A helical phenylalanine, with a second phenylalanine and a tryptophan close by, marked the site on the target, a peptidoglycan binding-like domain-containing protein from Streptomyces. Variants of a 93-residue minibinder were ranked against this site, each compared with the current lead. Every structure and every verdict on binding came from prediction, not measurement.

Target sequence: MAQGPDDICNFTDSRPTLQRGSSGAAVQQAQCYLNQAIGAGLDEDGDFGRLTQSATRDFQRCAGIVVDGRIGAQTWSFLSFWANAPGAPFC

Starting binder: SSKLHQVAHQTFIDLINEVSRLTGLKELDDVLVAIAEMSRSSLKRILRRLVKKNLDRFGVPYSDKDLDKHTNAMLELFKRVGNILKEANKAAQ

Structure prediction before any mutation:
Amino acid sequence: MAQGPDDICNFTDSRPTLQRGSSGAAVQQAQCYLNQAIGAGLDEDGDFGRLTQSATRDFQRCAGIVVDGRIGAQTWSFLSFWANAPGAPFC
Amino acid sequence: SSKLHQVAHQTFIDLINEVSRLTGLKELDDVLVAIAEMSRSSLKRILRRLVKKNLDRFGVPYSDKDLDKHTNAMLELFKRVGNILKEANKAAQ
């Protein structure tokens, strides 16, 4: 482990609860995870807007977890796992 | 989504539930870290059983070589994700 984490997304290790209106590096991390996990096509701009909320709901629906468009601990764990899965997008 | 994605998803859920039950851990991140800390041989044995069960359940045909490939892919993913979560926990302190 010479260089750091092997995460495909490297904006921040912080995992706060995110929702419509959130901003910052954690939002960039979530947007990157959504792009990797489901091919969401989001700008990784750090602004949790309507497109990020819609992609979050799409991911939650596909993953079979509560579909609330918010990124709490469960959604973070599912995103971290499936964004790092090799091959085609999860869903 | 593809049937192979359903196999992977159900295997993830099955392993989480089995390890949570065995350890008494209730938080998902704690369970994922515990999985990553298992010996490779122990984790591989459980994953091979669960992957096979779910390939059968969802009707996905496979050779023994396919089963080994899927098992190893899931094993490496659980190891990678557990390490990521350990590093995230250190950064939060």
């Amino acid at each position: 482990m010479a260089q750091g984490p092997d995460d495909i997304c490297n904006f921040t290790d912080s995992r706060p609860t995110l929702q419509r209106g959130s901003s910052g590096a954690a939002v960039q991390q979530a947007q990157c995870y959504l792009n990797q996990a489901i091919g969401a096509g989001l700008d990784e701009d750090g602004d949790f807007g309507r497109l990020t909320q819609s992609a979050t709901r799409d991911f939650q629906r596909c993953a079979g977890i509560v579909v609330d468009g918010r990124i709490g601990a469960q959604t973070w764990s599912f995103l971290s796992f499936w964004a790092n899965a090799p091959g085609a997008p999860f869903c | 989504s593809s049937k192979l994605h359903q196999v992977a998803h159900q295997t993830f859920i099955d392993l989480i539930n089995e390890v949570s039950r065995l350890t008494g851990l209730k938080e998902l991140d704690d369970v994922l870290v515990a999985i990553a800390e298992m010996s490779r041989s122990s984790l591989k044995r459980i994953l091979r059983r669960l992957v096979k069960k779910n390939l059968d359940r969802f009707g996905v045909p496979y050779s023994d070589k396919d089963l080994d490939k899927h098992t190893n892919a899931m094993l490496e993913l659980f190891k990678r994700v557990g390490n990521i979560l350990k590093e995230a926990n250190k950064a939060a302190q």

The first mutant carried Glu87Lys, in binder helix 4, where the glutamate had no stable contact with the target. The change greatly increased predicted affinity, and the mutant became the current lead. Lys87 only grazed target Pro5, Asp6 and Asp13, while binder Leu28, Arg80 and Ala88 gained contacts with target Gln74, Asp6 and Arg15, respectively. Reversing the charge near these aspartates probably replaced repulsion with attraction.

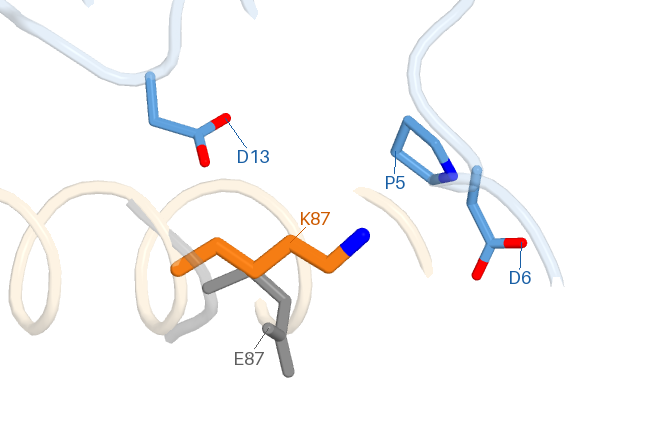
Glu87Lys beside target Pro5, Asp6 and Asp13, with the old side chain in gray, the new in orange and target residues in blue. These views use one predicted model apiece and draw its polar contacts as dashes; the text goes by what most predictions agree on, which may be fewer bonds.

Asp29Pro+Leu77Arg replaced a helix 2 aspartate that hydrogen-bonded to target Ser77 and a helix 4 leucine that lay against target Phe81, Asn84 and Ala85. Checked in silico, the pair looked like a severe downgrade. No reliable binding mode emerged. Proline may have distorted its helix, or arginine may have put charge on a largely nonpolar patch.

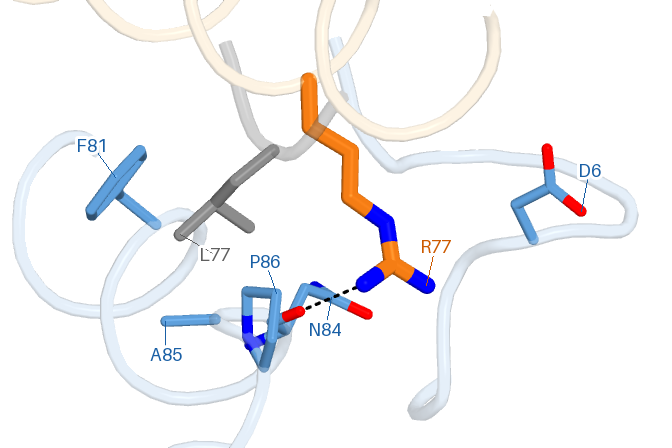
Leu77Arg with target Phe81, Asn84 and Ala85.

His5Ile+Phe12Val altered helix 1, where the lead's histidine bonded to the backbone of target Pro89 and its phenylalanine met target Phe78, Phe81 and Trp82. Against the current lead, predicted binding was judged far worse. The mutant could not be placed with confidence. Valine was plausibly too short to reach across the aromatic cluster, though losing the histidine may also have mattered.

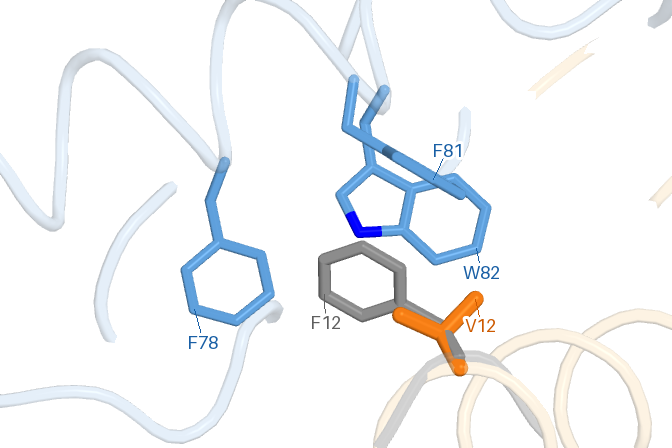
Phe12Val facing target Phe78, Phe81 and Trp82.

In His9Pro+Arg80Asn, the outgoing helix 1 histidine had bonded to the backbone of target Ala63 and touched target Trp82 and Phe90. The helix 4 arginine had hydrogen-bonded to target Asp6 and Asn84. Together the changes sharply decreased predicted affinity. The model of the complex was unreliable; proline, which lacks the amide hydrogen a helix needs, was a likely but unisolated cause.

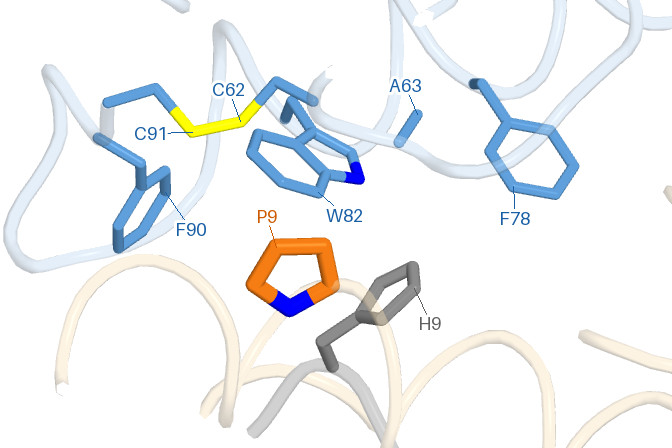
His9Pro among target Ala63, Phe78, Trp82 and Phe90.

His5Phe+Arg80Asn removed the same arginine together with the histidine bonded to target Pro89. In silico, this appeared to be a large step down. Binder Phe5 settled against target Trp82 and Phe90, and binder His9 lost its contact with the latter. Asn80 kept a bond to the backbone of target Asp6 but no longer engaged target Asn84, which may have contributed.

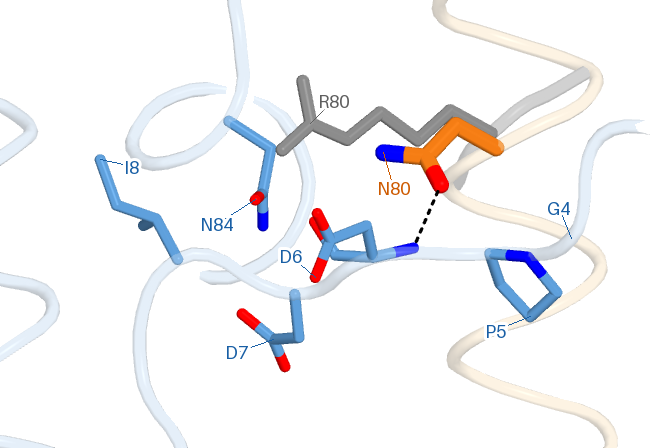
Arg80Asn near target Pro5, Asp6, Asp7 and Asn84.

Ala8Met+His9Asn+Ile84Arg changed a helix 1 alanine touching target Trp82, the histidine bonded to target Ala63, and a helix 4 isoleucine resting on target Asp7. Computed binding was rated far below the lead's. No dependable pose was found, so crowding by methionine, loss of the histidine ring and a poor fit for arginine could not be told apart.

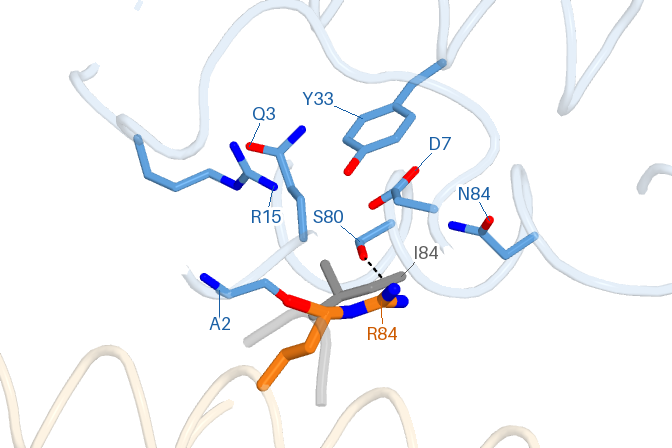
Ile84Arg with target Asp7, Arg15, Tyr33 and Ser80.

Leu28Ile+Ile84Leu exchanged isomers at a helix 2 position contacting target Gln74, Ser77 and Phe78, and at the position over target Asp7. The changes greatly lowered expected affinity. The binder's placement became uncertain. Because size and hydrophobicity were preserved, side-chain branching probably mattered at one or both sites.

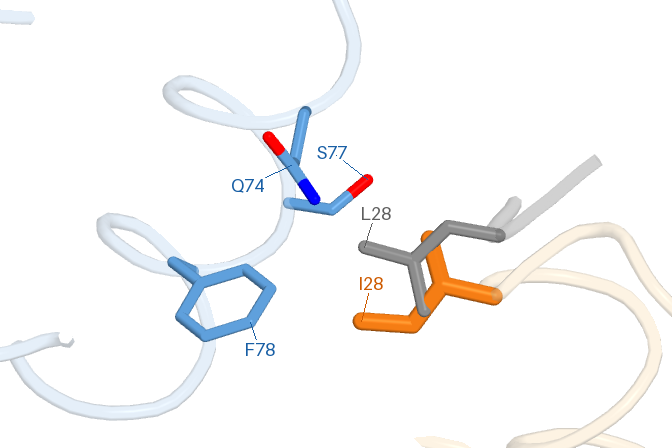
Leu28Ile against target Gln74, Ser77 and Phe78.

Asp29Glu lengthened the side chain that hydrogen-bonded to target Ser77. Checked computationally, it looked neutral, and the lead was retained. Glu29 merely brushed target Ala73, Gln74 and Ser77; binder Ile84 gained contact with target Asp6, and binder Ala88 parted from target Arg15. The aspartate's hydrogen bond thus seemed dispensable.

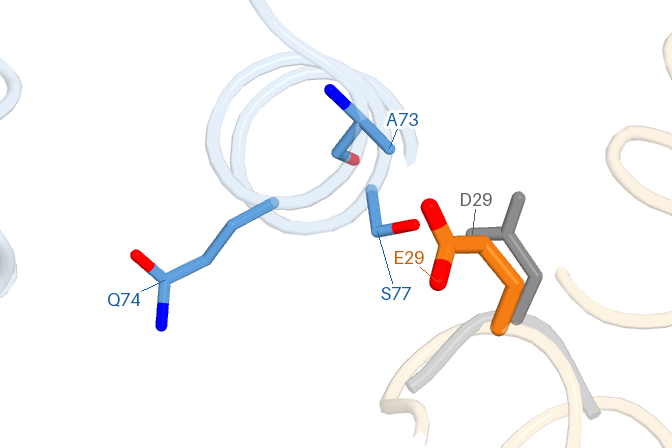
Asp29Glu beside target Ala73, Gln74 and Ser77.

Arg80Lys+Ile84Asn replaced the arginine bonded to target Asp6 and Asn84 and the isoleucine on target Asp7. Relative to the lead, modelled binding was judged much worse. Lys80 touched the same partners without hydrogen bonds, and the new asparagine met target Gly4 instead. Binder Ala88 traded target Arg15 for Ala2, and binder Leu28 lost target Gln74. The missing bonds, the loss of nonpolar bulk at position 84, or both may have been responsible.

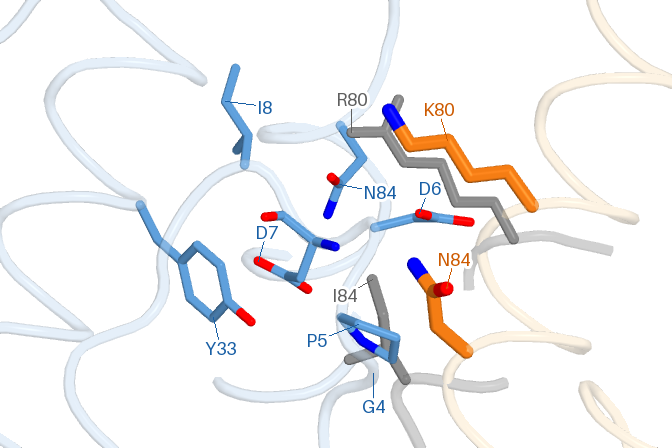
Arg80Lys+Ile84Asn with target Gly4, Asp6, Asp7 and Asn84.

Leu77Phe+Ala88Glu altered the leucine on target Phe81, Asn84 and Ala85 and the helix 4 alanine next to target Arg15. The pair markedly reduced predicted affinity. No trustworthy complex was obtained. Glutamate might have paired with the arginine, but it also added negative charge near the target's aspartates, and phenylalanine may have been too bulky for the leucine's place.

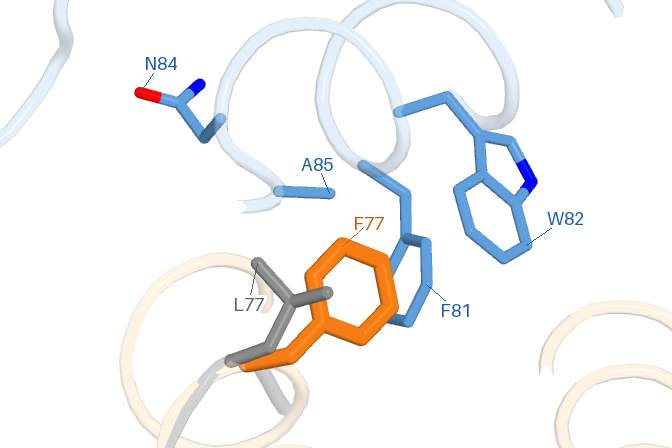
Leu77Phe, overlaid on the earlier design's pose, with target Phe81, Trp82, Asn84 and Ala85.

Leu77Val+Leu85Ile+Lys87Gln lay wholly in helix 4. Besides the leucine on target Phe81, it replaced a leucine skimming target Ser77 and Ser80 and the lysine near target Asp6 and Asp13. In silico, it looked like a major downgrade. The binding mode was unresolved. Removal of the positive charge may have contributed, as may the β-branched residues, which suit helices less well than leucine.

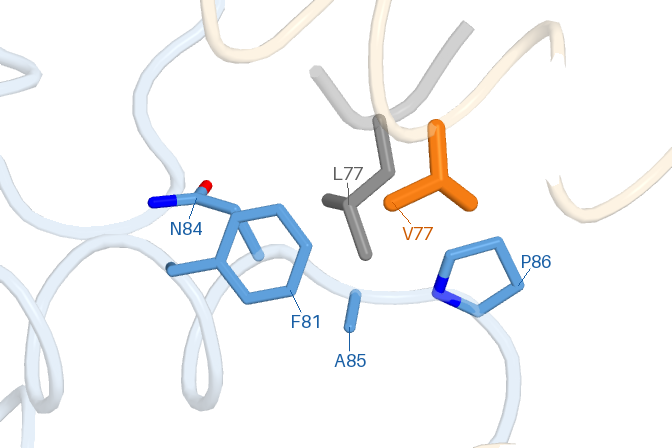
Leu77Val near target Phe81, Asn84, Ala85 and Pro86.

Asp29Glu+Arg80Val+Leu85Gln changed the aspartate bonded to target Ser77, the arginine bonded to target Asp6 and Asn84, and the leucine at the edge of target Ser77 and Ser80. Its predicted binding was judged better, and it became the current lead. Glu29 rested on target Ala73 and Val80 on target Pro5 and Asn84, while Gln85 just reached target Ser77. In helix 1, His5 gained contact with target Trp82, and His9 hydrogen-bonded to that tryptophan and exchanged target Phe90 for Phe78; binder Ala8 and Phe12 lost contact with the tryptophan. Asp29Glu had been neutral alone, which pointed to the other changes or to the combination, perhaps acting through this reseating of helix 1.

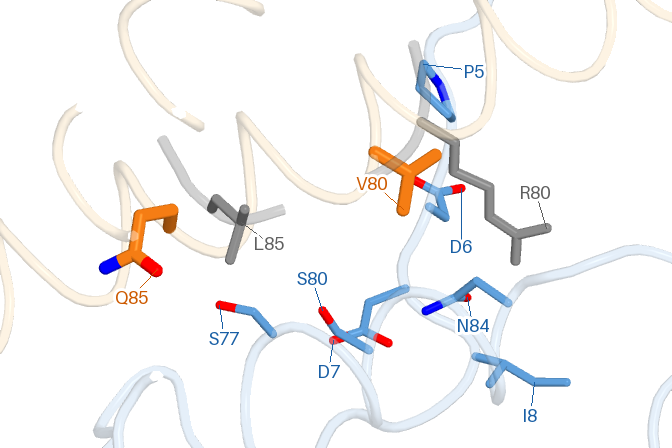
Arg80Val+Leu85Gln with target Pro5, Ser77, Ser80 and Asn84.

His5Asn+Val81Met+Ala88Arg replaced the histidine now on target Trp82 and Phe90, a helix 4 valine on target Phe81, and the alanine by target Arg15. The changes strongly decreased computed affinity. No pose could be assigned confidently. Lost ring packing, crowding by methionine and repulsion between arginines were all plausible causes.

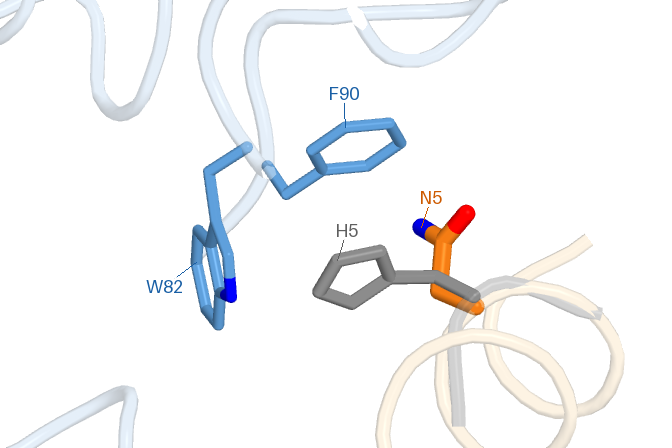
His5Asn, overlaid on the earlier design's pose, with target Trp82 and Phe90.

Leu77Ile moved only the branch point of the side chain contacting target Phe81, Asn84 and Ala85. Evaluated in silico, it appeared far inferior to the lead. Ile77 kept target Phe81 and Ala85 but lost Asn84, the pose shifted, and binder His9 lost both its bond to target Trp82 and its packing there. Leucine's shape evidently helped to seat the whole binder, consistent with the earlier mutants involving this position.

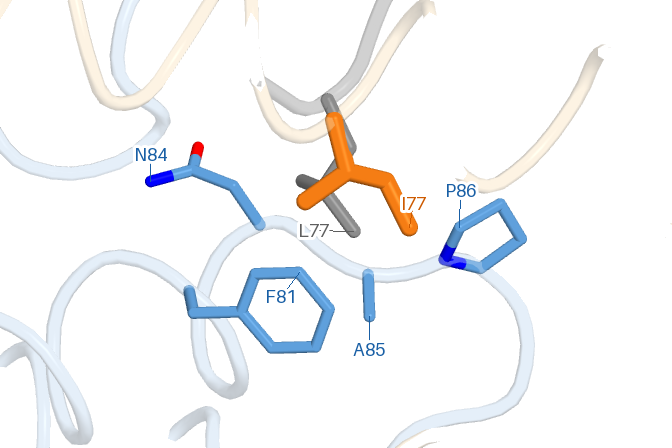
Leu77Ile beside target Phe81, Asn84, Ala85 and Pro86.

Phe78Met+Val80Arg replaced a helix 4 phenylalanine that by then had no persistent target contact, and returned arginine where valine touched target Pro5 and Asn84. Compared with the lead, its modelled binding was rated better, and both changes were carried forward. Met78 reached target Phe81, while Arg80 bonded to the backbone of target Pro5 and lay along Asp6 and Asn84. Binder Lys87 formed a salt bridge with target Asp6, and binder Phe12 gained target Ser77. Flexible packing by methionine and a firmer polar hold on the acidic loop may both have helped.

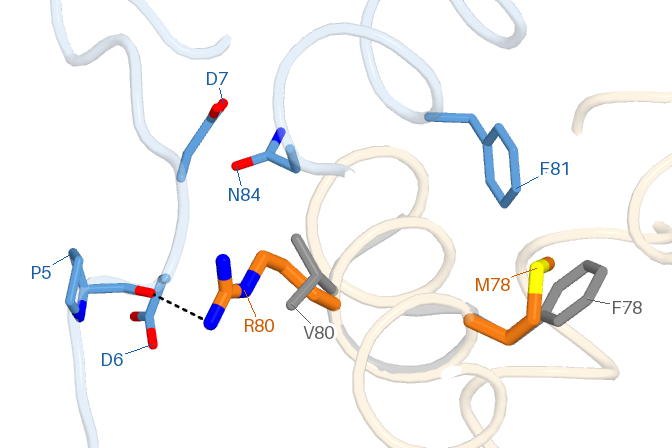
Phe78Met+Val80Arg with target Pro5, Asp6, Phe81 and Asn84.

Ala8Glu+Met74Gln+Ala91Ser placed polar groups where binder Ala8 and helix 4 Met74 touched target Phe81, and where Ala91, late in helix 4, touched target Asp13. The changes decreased predicted affinity. Glu8 moved to target Trp82, Gln74 and Ser91 kept their predecessors' partners, and binder Arg80 lost its bond to target Pro5. Polar side chains were probably less suited to covering the aromatic rings.

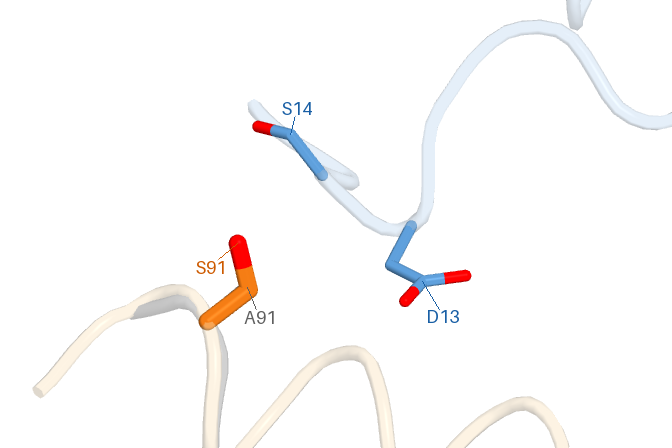
Ala91Ser near target Asp13 and Ser14.

His9Trp+Leu28Trp+Val81Leu enlarged the histidine bonded to target Ala63 and Trp82, the leucine on target Gln74 and Ser77, and the valine on target Phe81. Computationally, it looked like a steep downgrade. Trp9 spread over target Ala63, Phe78, Phe81 and Trp82 without hydrogen bonds. Trp28 met target Gln74 and Phe78, Leu81 met target Ser80 and Phe81, and binder Phe12 lost target Ser77. Added bulk apparently did not make up for the histidine's bonds or the smaller residues' fit.

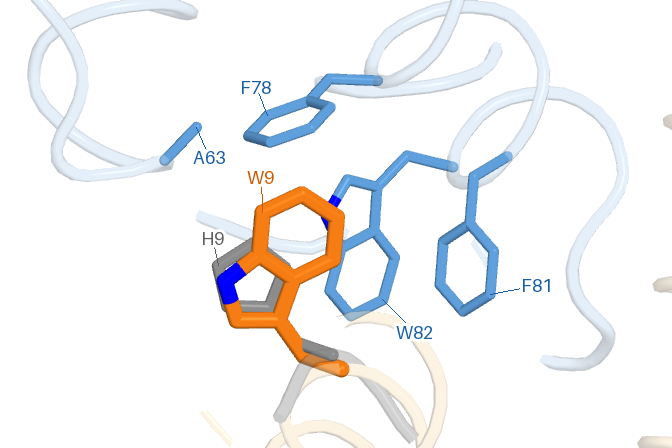
His9Trp among target Ala63, Phe78, Phe81 and Trp82.

Met74Val+Leu77Tyr changed the methionine on target Phe81 and the leucine on target Phe81, Asn84 and Ala85. Its predicted binding was judged far poorer than the lead's. The binder took a different pose, with Val74 lacking a stable contact and Tyr77 bonded to the backbone of target Pro86. Tyrosine probably did not fit the leucine's space, although shortening residue 74 may have added to the loss.

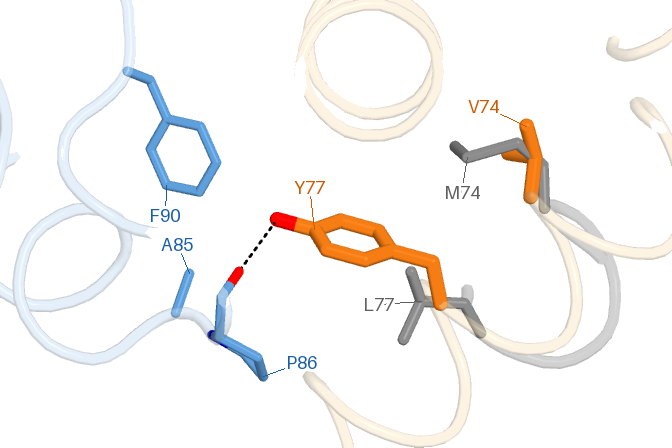
Met74Val+Leu77Tyr with target Ala85, Pro86 and Phe90, the old binder overlaid on the new pose.

The best design overall was the lead that followed Phe78Met+Val80Arg, which differed from the start by Asp29Glu+Phe78Met+Leu85Gln+Glu87Lys. Its interface was modelled with confidence, and it was predicted to bind far better than the starting binder.

Final binder: SSKLHQVAHQTFIDLINEVSRLTGLKELEDVLVAIAEMSRSSLKRILRRLVKKNLDRFGVPYSDKDLDKHTNAMLELMKRVGNIQKKANKAAQ

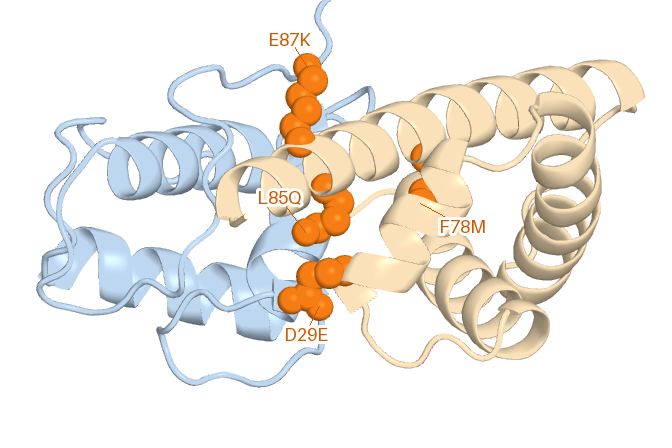
The whole final complex, with the target in pale blue, the binder in pale orange and side chains that differ from the start as orange spheres.

The predictions favored a nonpolar enclosure for target Phe81, built from binder Ala8, Phe12, Met74, Leu77, Met78 and Val81. The case for leucine at position 77 was the clearest, since even isoleucine alone fared far worse. Beside this core, the preferred design had His9 hydrogen-bonded to target Ala63 and Trp82, His5 on target Trp82 and Phe90, Leu28 on target Gln74 and Ser77, and Ile84 on target Asp7 and Ser80, although these positions were varied only in combination.

Toward the target's acidic loop, the predictions favored positive charge, most clearly lysine at binder position 87. Arginine served at position 80, though valine also appeared in an improved mutant. At the rim, binder position 29 accepted either acidic residue and position 85 accepted glutamine. The predictions disfavored combinations that put proline into the contacting helices, polar residues against target Phe81, or larger or differently branched side chains into the packed core.